# Nanobody substitutions against a UPF0033 domain

The target is a UPF0033 domain-containing protein from Alphaproteobacteria.

Target sequence: MIRPKLTALTMIMTADVELNLTGMKCPLPVLKARRQINQMAPRSVLKVTADDPAAPLDFEHFCHTGGHDLLSSTEQAGTFTFHIAKSPN

Starting nanobody, numbered sequentially: QVQLVETGGGLVQPGGSLKLSCAASGSLGDDVVMGWYRQAPGKQRELVATMYGSSPRISEDSVKGRFTISRDNAKNTVYLQMNSLKPEDTAVYYCNADVFDENGEEYWGQGTQVTVSS

Predicted complex (target, then binder):
């Protein structure tokens, strides 16, 4: 049996659900993300894309208060990408 | 419990205007974002405009300067005034109300077709 090998250059963070929330301003990005994550299985991963300048702080707060893990927070050209693992509970 | 009813869609020539209305059948409370989304054939639904309280926002760059969102608080109604319509504006337009509560209540209208064609 031969298992395909993924190189480091082809490994990316994966998500179970993706949300594109660009064009939205506070409070919509967190509201939409909360609704989505409530429908997801525990420990599953939500990828969020947003361009509200407040998004990094808002999603840090969202994860802290909801018990979710903010796995990554990156920015490119004014667009932020977050990967959020839903609370185990 | 709350129903959103859209009106005002139709067929219009390029350069024309339409005014969409969205009436809520009951109280949505004070903490609600009402808005308009659109979905063209084969594309994902996209946010066009929002009204949070008395604060309007046009979210889609291609419609800025042409579309205006307004609200009549006495009638629980939001409007989308669409001017200088282009064929690319052809889509089903949906009203949405996104209410702040613990269960994440969200309401959608049935959609109204806007077709811009010669």

All structures and binding effects here are computed predictions, not experimental findings.

## Asp98Tyr

The starting design is the first reference. Its CDR3 residue Asp98, changed here to tyrosine, forms salt bridges with target Lys32 and Arg35 and rests against Leu31. All told, the variant is predicted to bind more weakly and is set aside. It has no reliable pose, probably because a bulky, neutral ring cannot replace the carboxylate that pairs with both positive charges.

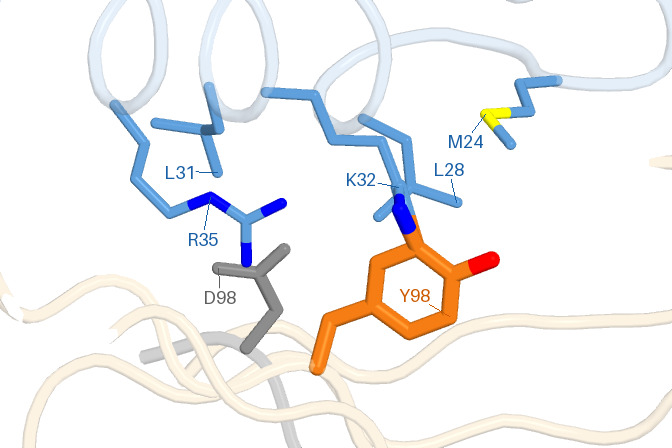
Asp98Tyr near target Leu31, Lys32 and Arg35, with the old side chain gray, the new one orange and target residues blue. These views use one predicted model apiece and draw its polar contacts as dashes; the text follows the consensus of the predictions, so the two can differ.

## Ser55Arg and Arg57Gln

In CDR2, Ser55 has no lasting target contact, while Arg57 lies against target Lys25. The substitutions make predicted binding stronger, and this variant becomes the reference. Arg55 hydrogen-bonds to the backbone of target Cys26, and Gln57 still touches Lys25. The new bond may help, as may removing a positive charge beside lysine.

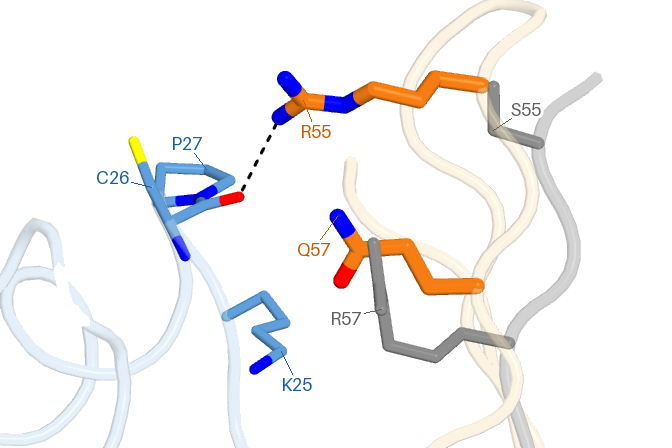
Ser55Arg and Arg57Gln with target Lys25, Cys26 and Pro27.

## Val33Tyr and Arg55Leu

Val33 in CDR1 sits against target Pro27 and Leu28, and Arg55 bonds to the Cys26 backbone. The binder with both substitutions falls far below the reference in predicted binding and is dropped. No dependable pose emerges. Tyrosine may crowd the hydrophobic contact, and leucine's side chain cannot donate a hydrogen bond.

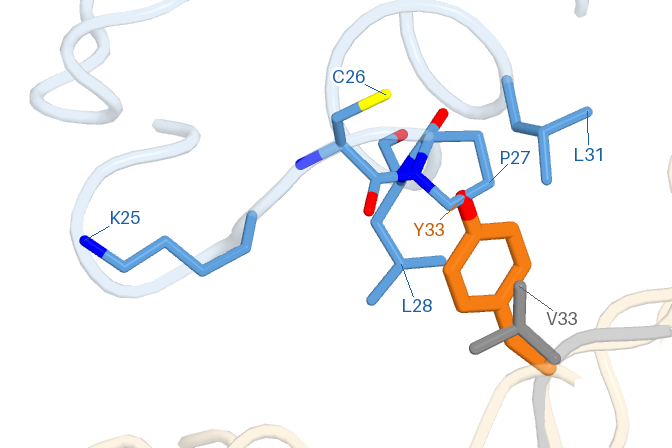
Val33Tyr overlaid on the reference pose near target Pro27 and Leu28.

## Phe100Met and Glu106Tyr

In CDR3, Phe100 contacts target Leu31, and Glu106 forms salt bridges with Lys32 and Arg35. The pair appears to have almost no effect on predicted binding, so the reference stays. Met100 keeps the Leu31 contact, while Tyr106 makes no consistent one. The pose shifts: binder Val33 and Tyr52 leave target Pro27, Val33 reaches Lys32, and binder Thr50 and Tyr52 meet Leu28. This repacking may offset the lost salt bridges.

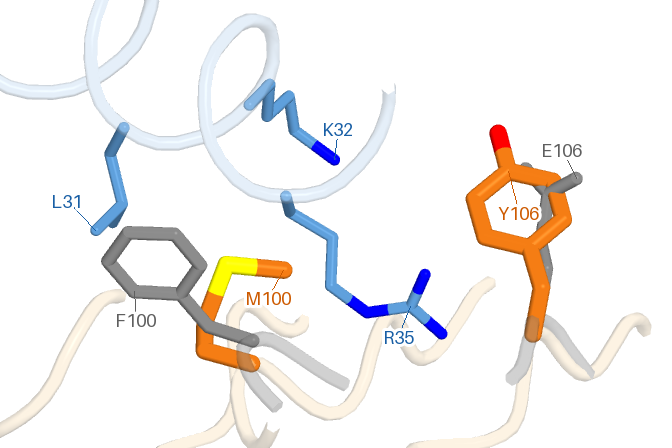
Phe100Met and Glu106Tyr with target Leu31, Lys32 and Arg35, the old binder overlaid on the new pose.

## Thr50Ile and Val99Asn

Thr50 in CDR2 only grazes target Leu28, as Val99 in CDR3 does Leu31. The binder bearing these substitutions underperforms the reference in the prediction and is not kept. Its pose is uncertain, and such light original contacts do not explain why.

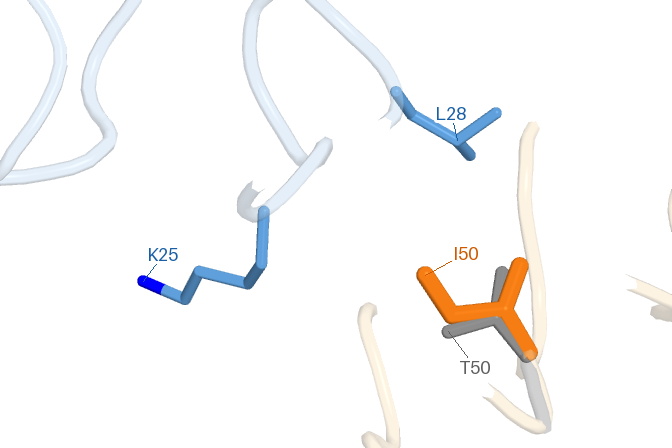
Thr50Ile overlaid on the reference pose near target Lys25 and Leu28.

## Arg55Tyr and Asp98Pro

Arg55 bonds to the target's Cys26 backbone, while Asp98 pairs with Lys32 and Arg35 and touches Leu28 and Leu31. The variant is expected to lose much of its affinity and is discarded. It cannot be placed with confidence. Proline removes the charge and constrains the CDR3 backbone, a plausible cause, although losing Arg55 may contribute.

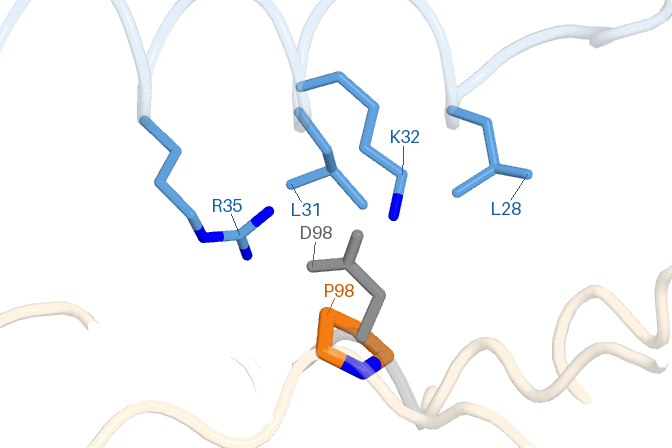
Asp98Pro overlaid on the reference pose near target Leu28, Leu31, Lys32 and Arg35.

## Val99Ser

Val99 makes only glancing contact with target Leu31. All told, the Val99Ser variant is predicted to bind more strongly, and it becomes the reference. Ser99 merely brushes target Arg35, but neighboring Phe100 gains contacts with target Leu28, Lys32 and Arg35. Binder Val33 loses target Pro27, and Asp98 loses both leucines. The benefit is probably indirect, with a small, unbranched residue letting CDR3 settle differently against the helix.

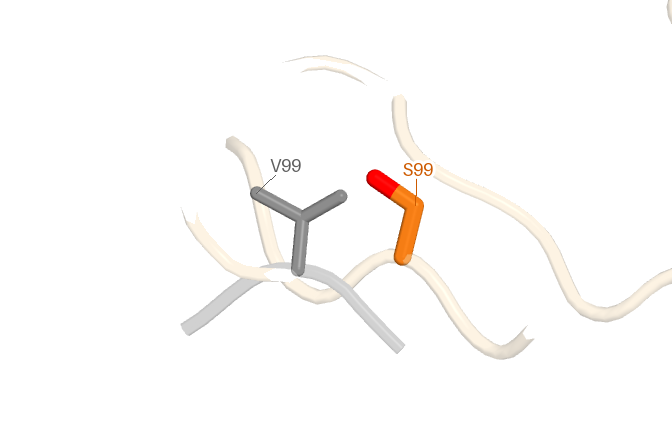
Val99Ser, with no target residue close enough to be drawn.

## Tyr52Leu and Gln57Trp

In CDR2, Tyr52 rests on target Pro27 and Gln57 on Lys25. These substitutions make predicted binding much weaker, and neither is retained. There is no trustworthy pose. Leucine gives up an aromatic face suited to proline, and tryptophan may be too bulky beside Lys25.

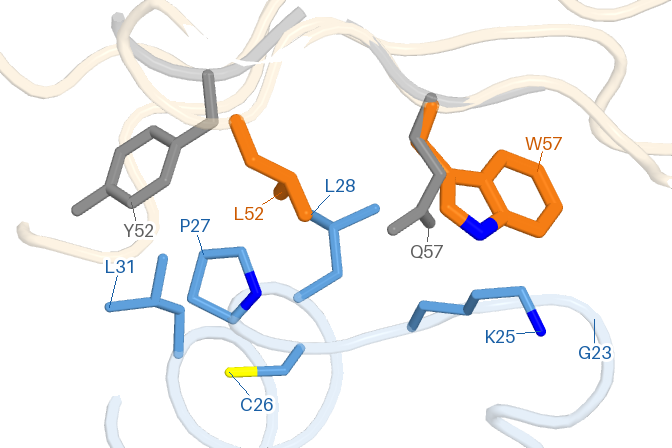
Tyr52Leu and Gln57Trp overlaid on the reference pose near target Lys25, Pro27 and Leu28.

## Thr50Val and Phe100Tyr

Thr50 skims target Leu28, while Phe100 lies against Leu28, Leu31, Lys32 and Arg35. The binder with this pair is predicted to underperform the reference, which stands. It adopts a different pose, with Tyr100 on target Cys26, Pro27 and Val30, and Val50 just reaching Leu28 and Leu31. The added hydroxyl may suit the old site poorly, though the valine could also drive the move.

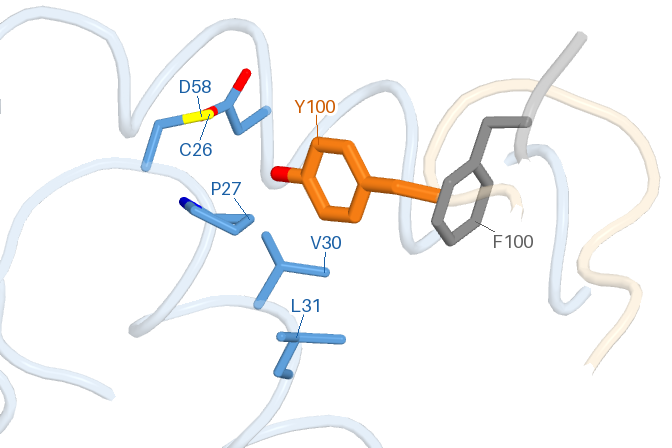
Phe100Tyr with target Cys26, Pro27, Val30 and Leu31, the old binder overlaid on the new pose.

## Tyr52Met and Asp98Glu

Tyr52 contacts target Pro27, and Asp98 bridges Lys32 and Arg35. In the model, the pair appears to impair binding severely, and it is rejected. No convincing pose is found. Glutamate keeps the charge but adds a carbon, so the salt bridges may need aspartate's exact reach. Loss of the Tyr52 ring could equally be responsible.

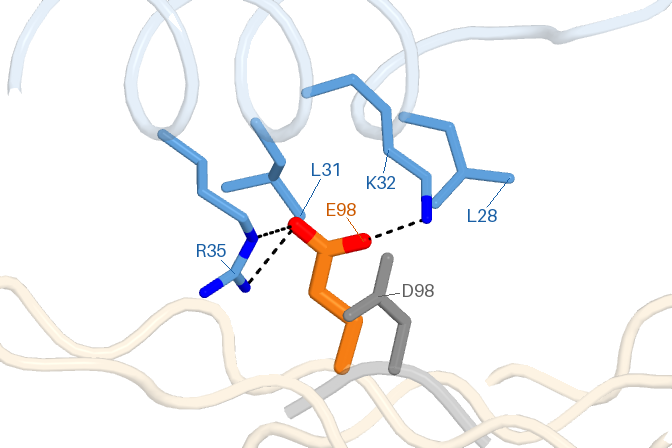
Asp98Glu with target Leu28, Leu31, Lys32 and Arg35.

## Asp31Thr and Tyr52His

Binder Asp31, in CDR1, lightly touches target Leu31, and Tyr52 sits on Pro27. The binder bearing both substitutions trails the reference in predicted binding and is left behind. Thr31 has no stable contact, while His52 stays on Pro27. Binder Val33 and Phe100 also reach Pro27, and Asp98 regains target Leu31, but Phe100 loses Leu28, Lys32 and Arg35. This largely reverses the repacking seen with Val99Ser, which may explain the decline.

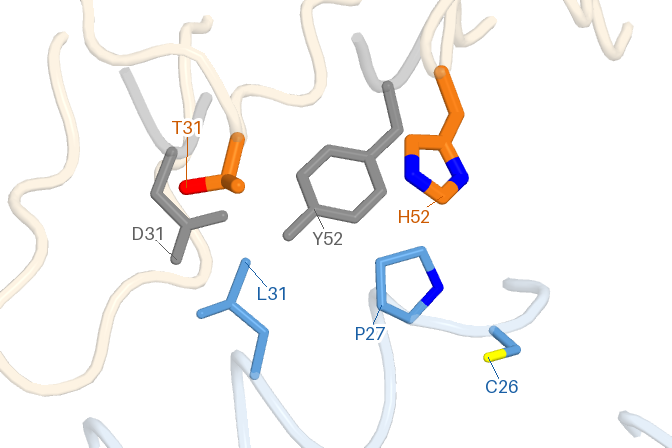
Asp31Thr and Tyr52His with target Cys26, Pro27 and Leu31.

## Val33Ile and Phe100Val

Val33 touches target Leu28, and Phe100 spans Leu28, Leu31, Lys32 and Arg35. The variant is expected to gain affinity and becomes the reference. Ile33 reaches both Leu28 and Lys32, while Val100 keeps only Leu31. Binder Thr50 and Tyr52 now meet target Leu28, and Gln57 hydrogen-bonds to the Lys25 backbone. Removing the ring while lengthening position 33 may let CDR1 and CDR2 close around Leu28, though neither substitution can be credited alone.

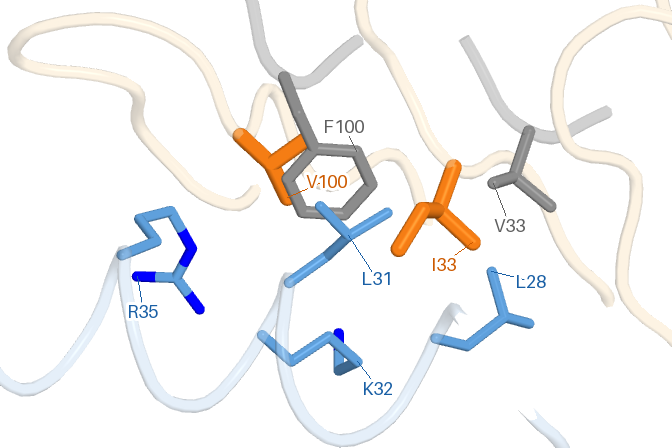
Val33Ile and Phe100Val with target Leu28, Leu31, Lys32 and Arg35.

## Thr50Tyr and Val100Gly

Thr50 now rests against target Leu28, and Val100 against Leu31. All told, this variant is predicted to bind more weakly, so the reference holds. Tyr50 contacts target Met24 and Leu28 and bonds to the Lys25 backbone, and binder Asp101 gains a backbone hydrogen bond to Arg35. However, Gly100 hardly reaches the target, Ile33 loses Lys32, Tyr52 loses Leu31, and Gln57 loses its hydrogen bond. The additions probably fail to repay the packing lost around target Leu31.

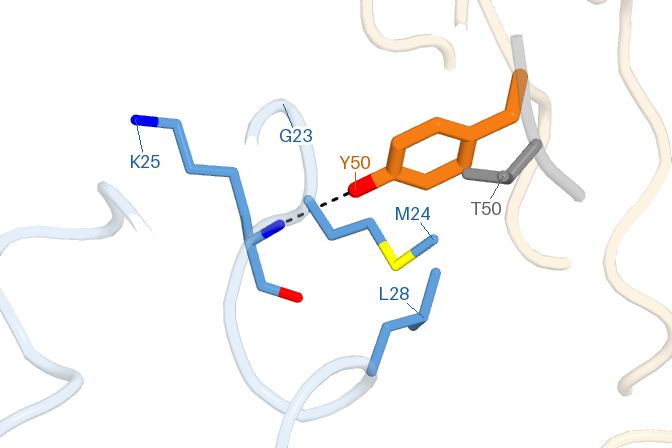
Thr50Tyr with target Gly23, Met24, Lys25 and Leu28.

## Glu105Val and Glu106Trp

In CDR3, Glu105 grazes target Arg35, and Glu106 pairs with Lys32 and Arg35. The substitutions make predicted binding weaker and are not adopted. Val105 remains marginal, and Trp106 lies against Arg35 without the salt bridges. Removing two acids beside a basic patch is the likely cost, with no sign of the repacking that accompanied Glu106Tyr.

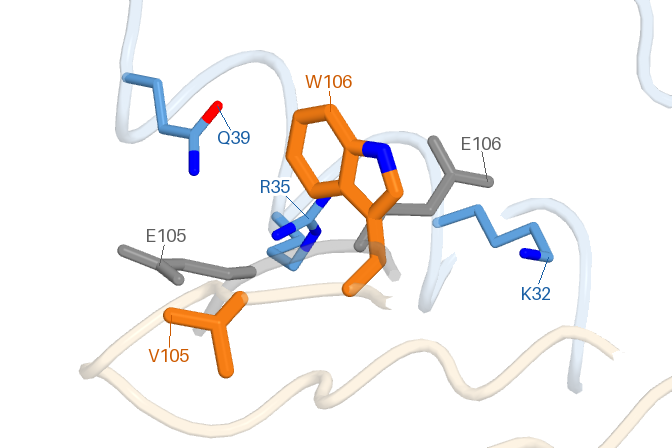
Glu105Val and Glu106Trp with target Lys32, Arg35 and Gln39.

## Glu102Arg

Glu102 in CDR3 has only a faint contact with target Asn38. The binder with Glu102Arg roughly matches the reference in predicted binding and does not replace it. Arg102 makes no persistent contact, suggesting that this position is too peripheral for its charge to matter.

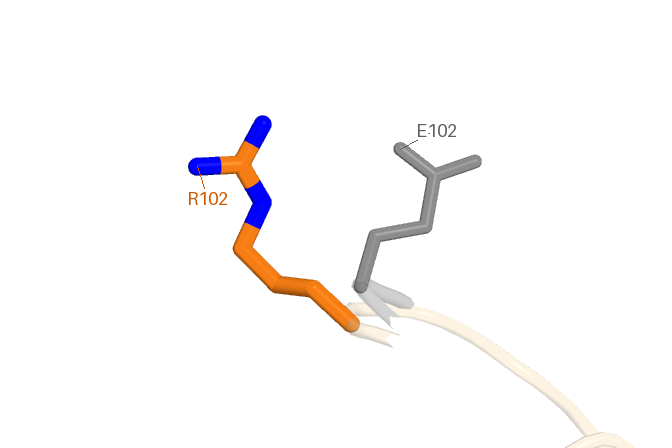
Glu102Arg, with no target residue near enough to be shown.

## Asp31Asn and Gln57Ala

Binder Asp31 has no regular target contact, while Gln57 bonds to the target's Lys25 backbone and touches Lys25 and Leu28. The pair appears to improve predicted binding and is carried into the reference. Neither Asn31 nor Ala57 holds a contact, so the contacts do not explain the gain. Gln57's hydrogen bond seems dispensable in this setting.

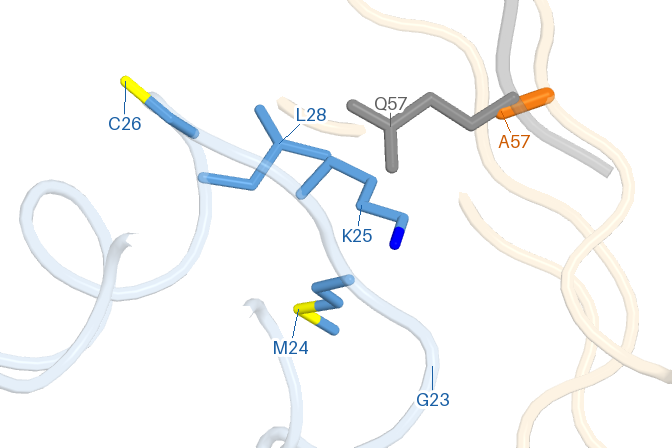
Gln57Ala with target Met24, Lys25, Cys26 and Leu28.

## Val100Asp

Val100 lies against target Leu31. The binder bearing Val100Asp performs far below the reference in the prediction and is set aside. It has no reliable pose. Although target Lys32 and Arg35 are nearby, this position faces a leucine, where burying a carboxylate is probably costly.

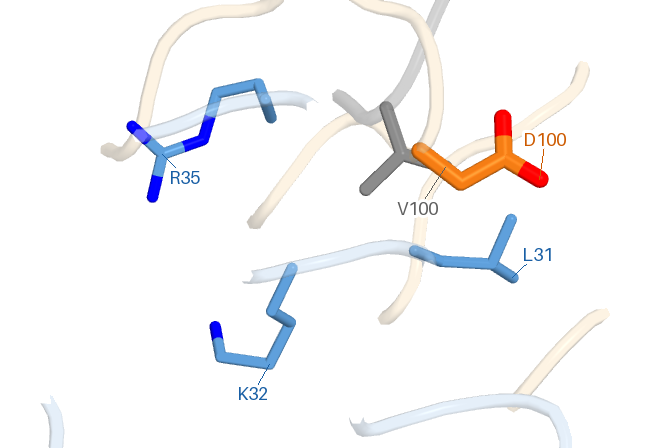
Val100Asp overlaid on the reference pose near target Leu31, Lys32 and Arg35.

## Gly104Met and Glu106Gln

In CDR3, the Gly104 backbone hydrogen-bonds to target Gln39, and Glu106 bridges Lys32 and Arg35. The variant is expected to suffer a large loss of affinity, leaving the reference unchanged. Its pose is unresolved. Glutamine removes the charge, and methionine may disturb a loop shape that needs glycine. Since Glu106Tyr was tolerated in another setting, charge may not be the whole explanation.

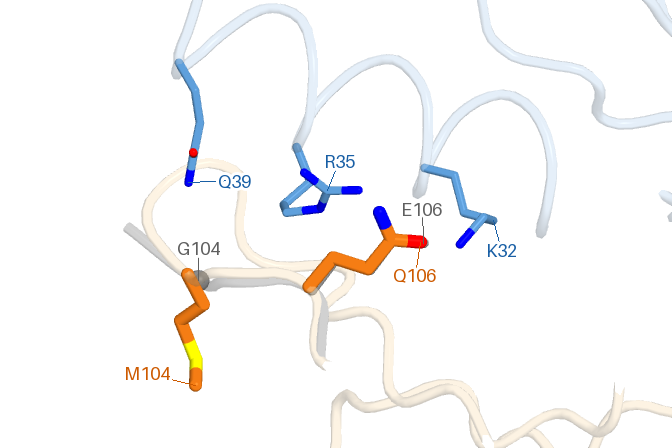
Gly104Met and Glu106Gln overlaid on the reference pose near target Lys32, Arg35 and Gln39.

## The final design

The best design overall carries Asp31Asn, Val33Ile, Ser55Arg, Arg57Ala, Val99Ser and Phe100Val. It is predicted to bind far better than the start, with moderate confidence in the modelled interface.

Final sequence: QVQLVETGGGLVQPGGSLKLSCAASGSLGDNVIMGWYRQAPGKQRELVATMYGSRPAISEDSVKGRFTISRDNAKNTVYLQMNSLKPEDTAVYYCNADSVDENGEEYWGQGTQVTVSS

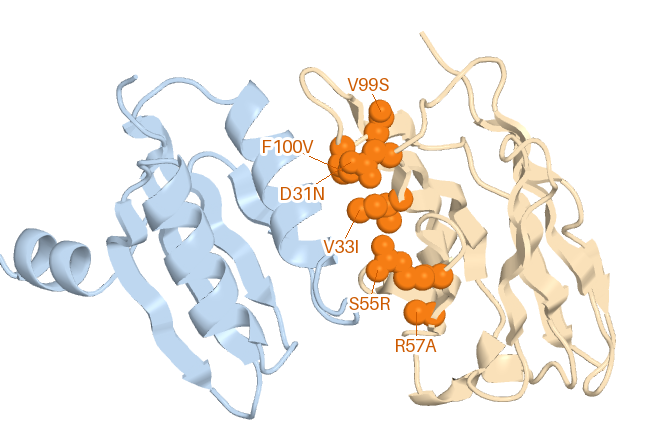
The final complex, with the target pale blue, the binder pale orange and side chains that differ from the start as orange spheres.

## What this target wants from a binder

The predictions favor hydrophobic packing on the target's helical Leu28 and Leu31, with acidic partners for neighboring Lys32 and Arg35. Binder Ile33, Thr50 and Tyr52 surround Leu28, while Tyr52 and Val100 cover Leu31. A compact nonpolar residue at 100 works well together with isoleucine at 33, and small Ser99 seems to help indirectly.

Binder Asp98 and Glu106 supply the salt bridges. Every variant replacing Asp98 fares worse, even one with glutamate, while Glu106 is lost without cost only alongside Phe100Met and a shifted pose. At the edges, the Gly104 backbone bonds to target Gln39, and binder Leu47 and Ser59 meet the target loop around Gly23. Position 57 needs no more than alanine when paired with Asn31, and 102 tolerates either charge.

The predictions most directly disfavor aspartate at binder position 100 and tyrosine at 98. They also argue against tyrosine at 33, tryptophan at 57, and replacing Thr50, Tyr52, Arg55 or Gly104, although that evidence comes only from paired substitutions.